The binder covers a stretch of β-sheet and the adjoining loops on a phytase-like domain-containing protein from Pseudomonadota. This surface offers backbone groups for hydrogen bonding, along with hydrophobic side chains bordered by charged ones. All structures and binding effects described here are computed, and none has been checked by experiment.

Target sequence: MGRHNPLLPLESADHAIGDFNLIGGTRGLIIERDSRQGDPREAWADNPAEFKRIYLIDLDRTDEQGVLEKIAYIDLMNIQDPDGIAPRGTVNGIFNFPFVTIENVDRVDESTIVVANDNNYPFSIGRQQGRADDNELILLDVEDFLNAQ

Starting minibinder, 90 residues: MAIYIIRFGEDGELDEIYFGTRSGKIGIYIYIDVNLSIKEQIEIAKKVKKGLKEFRKLVDEEEKNGELDEEELEKLIEKFVKKLKEELKK

The predicted pose of the binder on its target:
Amino acid sequence: MGRHNPLLPLESADHAIGDFNLIGGTRGLIIERDSRQGDPREAWADNPAEFKRIYLIDLDRTDEQGVLEKIAYIDLMNIQDPDGIAPRGTVNGIFNFPFVTIENVDRVDESTIVVANDNNYPFSIGRQQGRADDNELILLDVEDFLNAQ
Amino acid sequence: MAIYIIRFGEDGELDEIYFGTRSGKIGIYIYIDVNLSIKEQIEIAKKVKKGLKEFRKLVDEEEKNGELDEEELEKLIEKFVKKLKEELKK
Repeated sequence: MGRHNPLLPLESADHAIGDFNLIGGTRGLIIERDSRQGDPREAWADNPAEFKRIYLIDLDRTDEQGVLEKIAYIDLMNIQDPDGIAPRGTVNGIFNFPFVTIENVDRVDESTIVVANDNNYPFSIGRQQGRADDNELILLDVEDFLNAQ
Repeated sequence: MAIYIIRFGEDGELDEIYFGTRSGKIGIYIYIDVNLSIKEQIEIAKKVKKGLKEFRKLVDEEEKNGELDEEELEKLIEKFVKKLKEELKK
């Protein structure tokens, strides 16, 4: 039942939509994330983050019930950082974004998006054991994703 | 290649910028200790992307003129990071 807006199918009933922005014409970016925090690669996180994704969608690409097609996605739990540029969050060349609330995604230019969390200071602990989260802002070079058909 | 900007809050200190390169490309990792609206985040991202495009041209030119060694690249990165921090301190 798509009365006013198309529907995004969540991969689990426990997930939430963190942000949605149109990035040109009918194409848009949507965050789907679980409500967990903490790096699953770390022993201290007893209920760690498992699902943090950005989808590319097109408002004109729905099924007969108005359900949006997920054209492509970026897995924020599996971002390549082979050179270890990030001071924290990279293990074996994989950087992750294990925050309970990932609040912002938008297009910066033809090849780049910005992604940021809301740290819920001082309550959320997603990055480092015993330390309240910082606000992190990352730029991702994702031209192929943005142009996916 | 990926460009990364990572922010850390809480102590009110100057922003930290982590910067690297990957096979002749530049990844940037910026730590900024503030809460920002999405509009402010986009403005920061634009400043970073503009600076990156200029820095990349400089690195490409230096490589054409000869092999850019590790020490020379580190000096260019330090200059770039300092300039970017000044742009971001508004």

Initially, binder Y4, I6 and F8, in the first strand, form backbone hydrogen bonds with target L139, L137 and N135. The binder's first helix lies across target N104, V108 and T112, and binder K49 forms a salt bridge with target D109. Each round mutates the incumbent, the best design so far, and is compared with it.

## Round 1: R7S and N35Q

Binder R7, in the first strand, rests against target E136, while loop residue N35 has no stable contact. The pair is predicted to be unfavorable for binding and is discarded. No reliable bound arrangement emerges. Serine may be too short to replace arginine's packing, although its effect is not isolated.

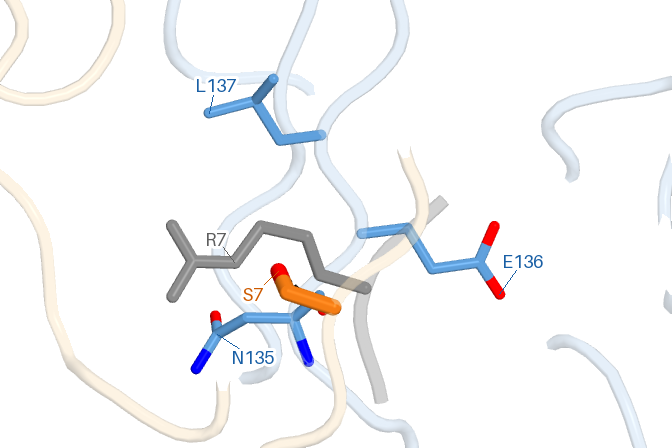
R7S near target N135, E136 and L137, with the old side chain gray, the new one orange and target residues blue. Only one of the repeated predictions is pictured each time, with dashes for its possible hydrogen bonds; a bond that most other predictions lack is treated as absent in the text.

## Round 2: I3V, G27M and Q41F

Binder I3, just before the first strand, grazes target L139 and L140. Helix residue Q41 contacts target L137, and third-strand G27 has no steady partner. Predicted binding drops with these mutations, and the incumbent stays. The variant cannot be placed with confidence, so contacts offer no explanation.

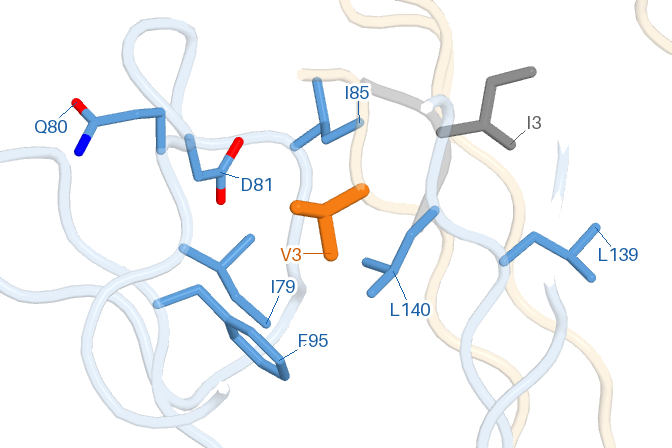
I3V near target I85, F95, L139 and L140.

## Round 3: I3W, Y29L and Y31W

Of these binder residues, only I3 reaches the target, and lightly; Y29 lies in the third strand and Y31 in a loop. The combination is expected to weaken binding and is dropped. Its placement is uncertain, and either crowding by tryptophan or disturbance of the binder's fold could be responsible.

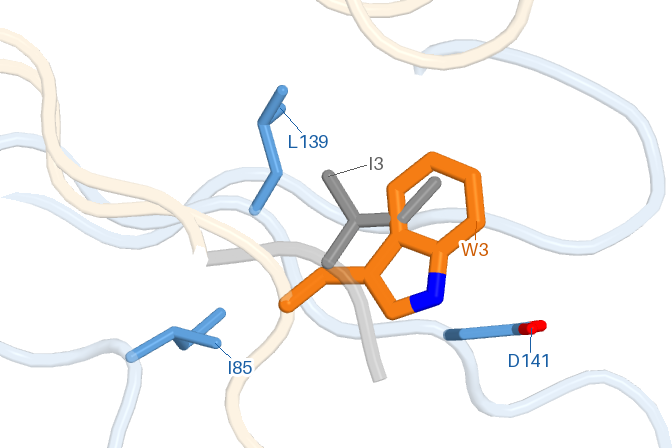
I3W near target I85, L139 and D141.

## Round 4: R7Y

Binder R7, which lies against target E136, becomes aromatic. R7Y is predicted to be favorable for binding and enters the incumbent. Tyrosine keeps that contact and adds target P87 and R88, while binder Q41 gains a hydrogen bond to target N135. The ring probably helps here by extending packing onto the neighboring target loop.

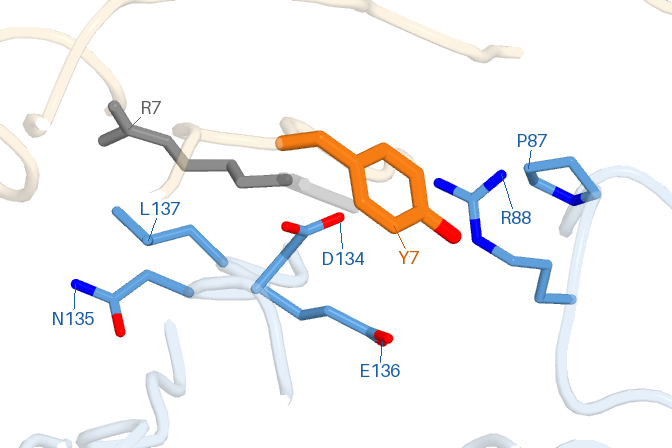
R7Y near target P87, R88 and E136.

## Round 5: I42K

Binder I42 faces target N104, V114 and L137 from the helix. With I42K, modeled binding drops sharply, and the mutation is rejected. No dependable pose is found. A likely cause is the cost of burying a charge against a largely hydrophobic patch.

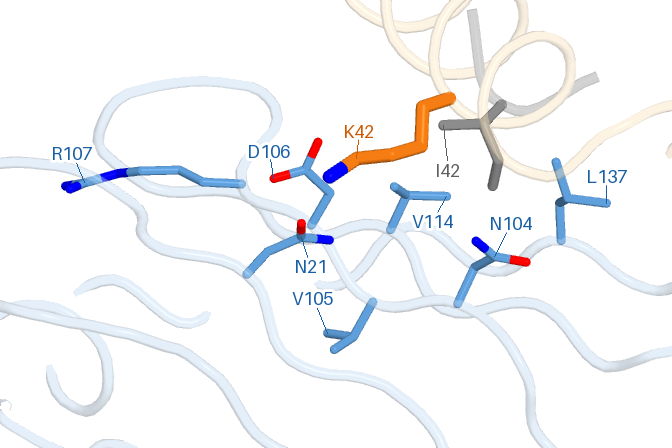
I42K, overlaid on the earlier design's pose, near target N104, V114 and L137.

## Round 6: I42V

The same isoleucine, against target N104, V114 and L137, is shortened by one carbon. I42V is expected to improve binding and is carried forward. Valine retains only the N104 contact. Binder K46 now meets target D106, although binder E43 also approaches that like charge. A smaller nonpolar side chain may let the helix settle differently in this background.

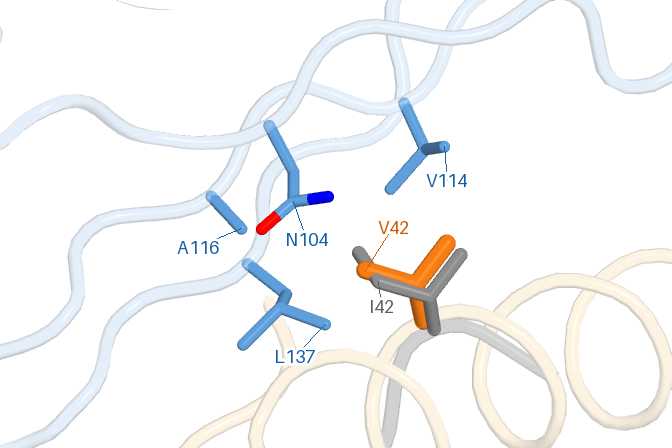
I42V near target N104, V114, A116 and L137.

## Round 7: I3Y, Y7H and F8L

In the incumbent, binder I3 contacts target I85, F95 and L140, and binder Y7 contacts target P87, R88 and E136. Binder F8 pairs with target N135 and touches L137. The set is predicted to be strongly unfavorable for binding and is discarded. The binder adopts a different pose, with its Y3 touching only target I85 and its H7 and L8 lacking stable partners. Lost strand pairing probably contributes, but no single mutation can be blamed.

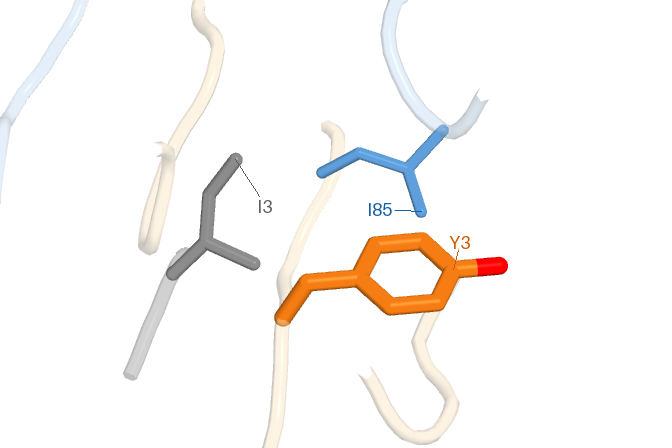
I3Y near target I85, with the old binder overlaid on the new pose.

## Round 8: Y4F

Binder Y4 packs against target L139 and pairs with its backbone. Without the hydroxyl, computed binding drops, so tyrosine stays. Phenylalanine preserves both interactions, but binder I3 loses target I85. The cost may therefore be indirect, since the local contacts do not explain it.

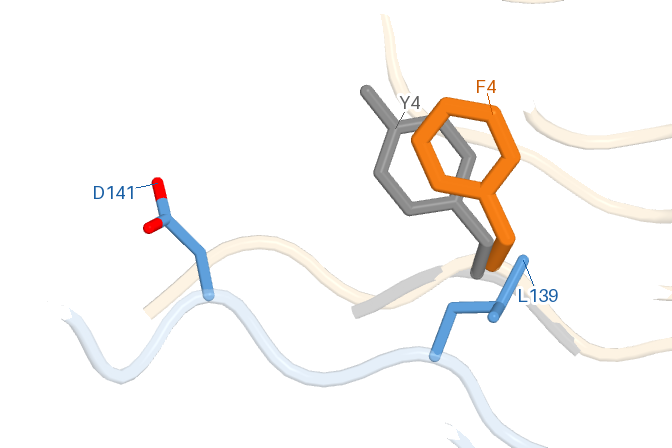
Y4F near target L139 and D141.

## Round 9: Y4M, I32L and V42I

Binder Y4 pairs with target L139, binder V42 touches target N104, and loop residue I32 has no lasting contact. These mutations are expected to weaken binding greatly and are not kept. Methionine maintains the pairing, and binder I42 adds target V114. However, binder I3, E16 and K25 lose their respective contacts with target I85, R88 and G84, which suggests a looser hold on that loop.

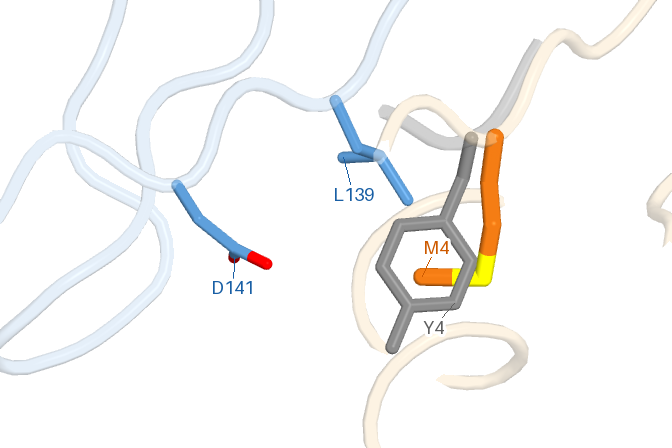
Y4M near target L139 and D141.

## Round 10: Y4F and F8R

Binder Y4 and F8 pair with target L139 and N135 at opposite ends of the strand. Together, the mutations are predicted to be unfavorable for binding, and the incumbent stands. The strand slips, so that binder I3 and I5 pair with target L139 and L137. Binder F4 turns toward target F95 and I138, while binder R8 touches target D134 near the positive R88 and R131. Both the shifted register and charge repulsion may contribute.

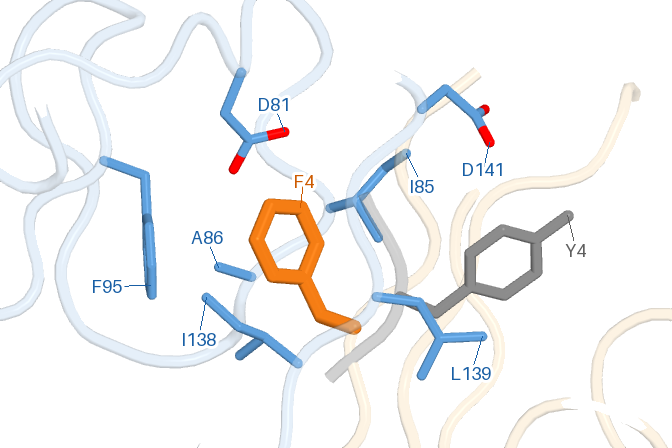
Y4F near target I85, F95, I138 and L139.

## Round 11: A2L and F8P

Binder A2 and F8 form backbone hydrogen bonds with target D141 and N135. Given these mutations, predicted binding falls steeply, and both are rejected. The complex has no well-defined arrangement. Proline lacks an amide hydrogen and fits β-strands poorly, making it the likelier cause, though it is not tested alone.

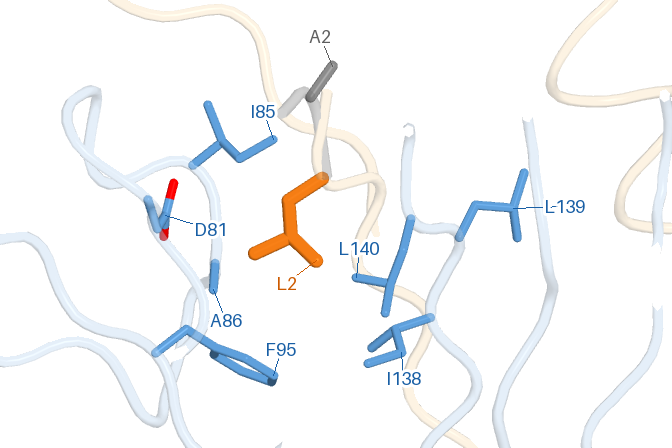
A2L near target I85, F95, I138 and L140.

## Round 12: I3V

Binder I3 sits against the hydrophobic cluster of target I85, F95 and L140. I3V alone is expected to weaken binding substantially, so isoleucine remains. Valine only brushes target I85, L140 and nearby residues, and no longer reaches F95. Contacts from binder M1, K46 and K49 are also lost, although binder I6 gains target L139. The cluster appears to need isoleucine's extra reach.

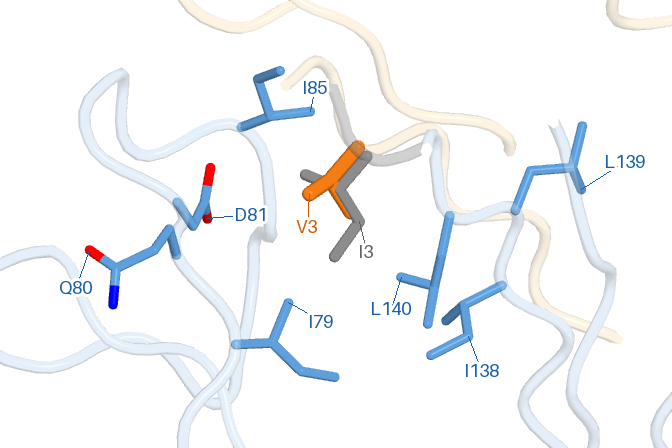
I3V near target I79, Q80, I85 and L140.

## Round 13: Y4E, Y7R and V42I

Binder Y4 pairs with target L139, binder Y7 covers target P87, R88 and E136, and binder V42 meets target N104. The combination is predicted to be favorable for binding and becomes the incumbent, restoring the starting residues at positions 7 and 42.

Binder E4 and I42 keep their predecessors' contacts. Binder R7 now forms a salt bridge with target D134, despite lying near target R88 and R131, and binder K53 replaces K49 in the bridge to target D109. The rearranged charge pairs may explain the gain, but no mutation can be credited individually.

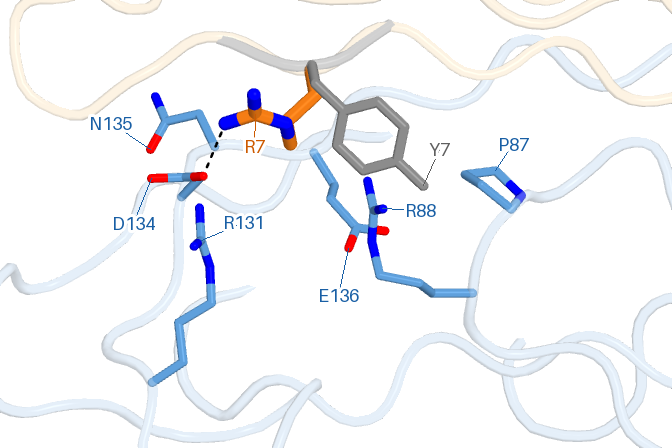
Y7R near target R88, R131, D134 and E136.

## Round 14: G20P

Binder G20, in the second strand, makes only glancing contact with target I85. With G20P, modeled binding drops markedly, and glycine is retained. Proline packs against target I85, and binder I42 gains target L137. These added contacts do not account for the result; proline may strain the binder's own sheet.

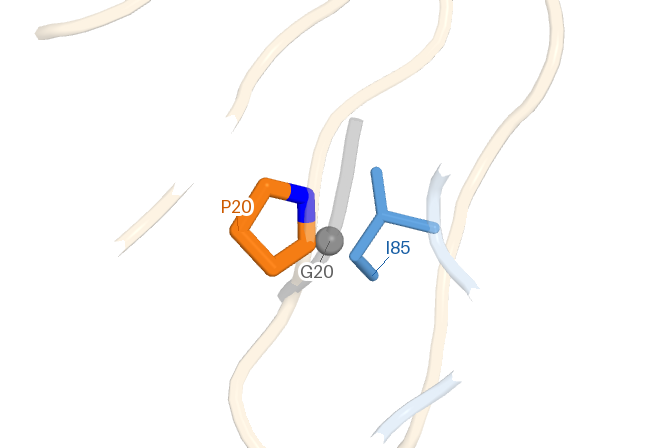
G20P near target I85.

## Round 15: R7K and I42A

Binder R7 bridges to target D134, and binder I42 rests on target N104. The pair is expected to weaken binding considerably and is discarded. Lysine preserves the salt bridge, but alanine scarcely reaches target N104 and L137, and binder Q41 loses its hydrogen bond to target N135. Reduced helix packing is a plausible cause, although lysine may share responsibility.

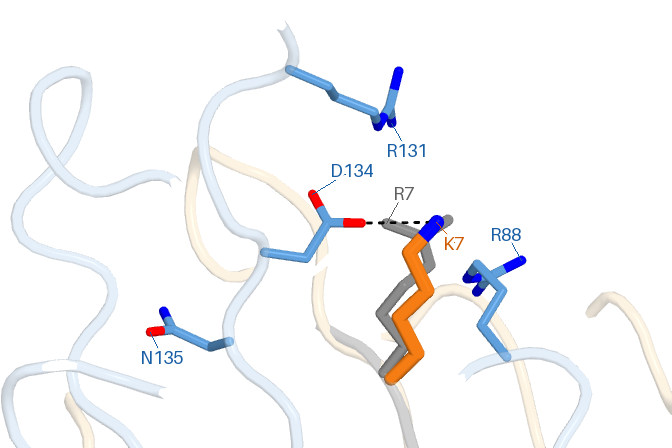
R7K near target R88, R131 and D134.

## Round 16: M1W, E10V and A45I

Binder M1 skims target Q80 and D141, and helix residue A45 skims target V114, L137 and L139. Loop residue E10 hydrogen-bonds to target Y121. The mutations are predicted to be highly unfavorable for binding and are not adopted.

All three add packing: binder W1 on target I74 and I79, binder V10 on target D134, and binder I45 on target L137 and L139. Yet the hydrogen bond to target Y121 disappears, binder I3 leaves target I85, and target L137 pairs with binder R7 instead of I6. The disturbed strand pairing may outweigh the extra hydrophobic contact.

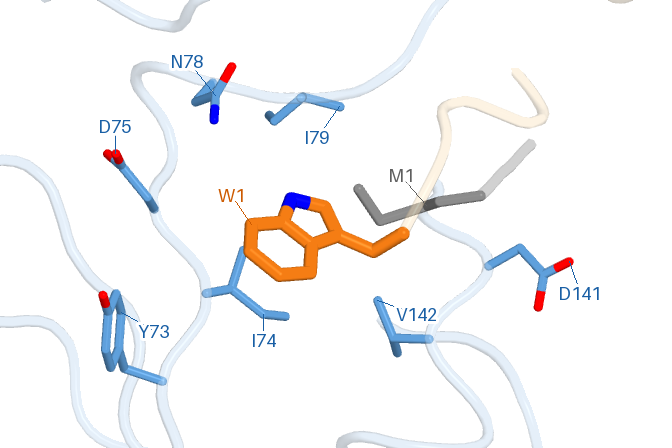
M1W near target I74, D75, I79 and V142.

## Round 17: E10Q and K25R

Binder E10 contacts target Y121, while third-strand K25 touches target I85 and hydrogen-bonds to the backbone of target G84. With both mutations, predicted binding rises, and the variant becomes the incumbent.

Binder Q10 packs against target Y121 and D134, hydrogen-bonds to the target A132 backbone, and uses its own backbone to engage target N119 and D134. Binder R25 keeps lysine's contacts and adds target P87 and the A86 backbone. Binder G9 also pairs with target N135, and binder K53 bridges to target E110. Removing a negative charge near target D134 and adding arginine's hydrogen-bond donors could both help, but their effects are not separated.

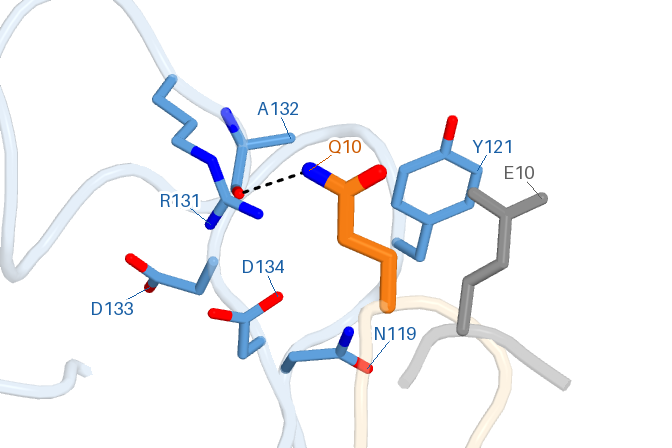
E10Q near target N119, Y121, A132 and D134.

## Round 18: A2E and R7Y

Binder A2 lightly touches target L139 and D141, and binder R7 holds the salt bridge to target D134. The pair is expected to weaken binding severely and is rejected. No trustworthy pose results. Glutamate may repel target D141, and tyrosine, though helpful in round 4, now removes a salt bridge that was absent then.

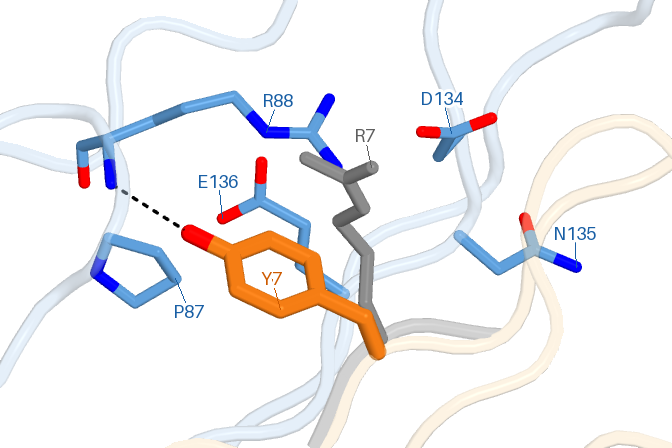
R7Y near target P87, R88, D134 and E136.

## The resulting design

The best design overall comes from round 17 and differs from the start by Y4E, E10Q and K25R. It is predicted to bind far better than the starting design, and its interface is modeled with confidence.

Final sequence: MAIEIIRFGQDGELDEIYFGTRSGRIGIYIYIDVNLSIKEQIEIAKKVKKGLKEFRKLVDEEEKNGELDEEELEKLIEKFVKKLKEELKK

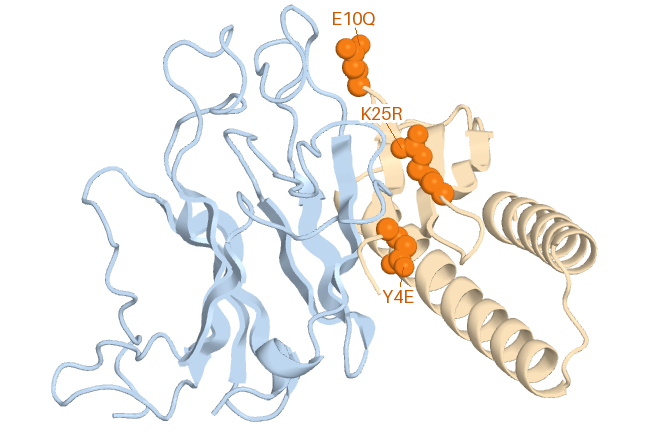
The final complex, with the target pale blue, the binder pale orange and side chains that differ from the start as orange spheres.

## What the target asks of a binder

The predictions favor a strand held in register, with binder positions 4, 6, 8 and 9 paired to target L139, L137 and N135. Beside it, isoleucines at binder positions 3 and 5 cover the hydrophobic patch around target F95. Position 4 accepts tyrosine or, alongside other changes, glutamate, whereas phenylalanine fares worse than tyrosine.

Around this core, the models favor glutamine at binder position 10 together with arginine at 25, both bonding to target loop backbones. Position 7 depends on context, suiting tyrosine when it packs against target P87 and R88, or arginine when it reaches target D134. On the helix, position 42 suits valine or isoleucine, and binder K53 complements target D109 and E110.

The predictions argue against shortening binder I3, placing lysine at position 42 or introducing proline into the strands. Added hydrophobic contact is also disfavored when it comes with shifted strand pairing or a lost contact between binder I3 and target I85.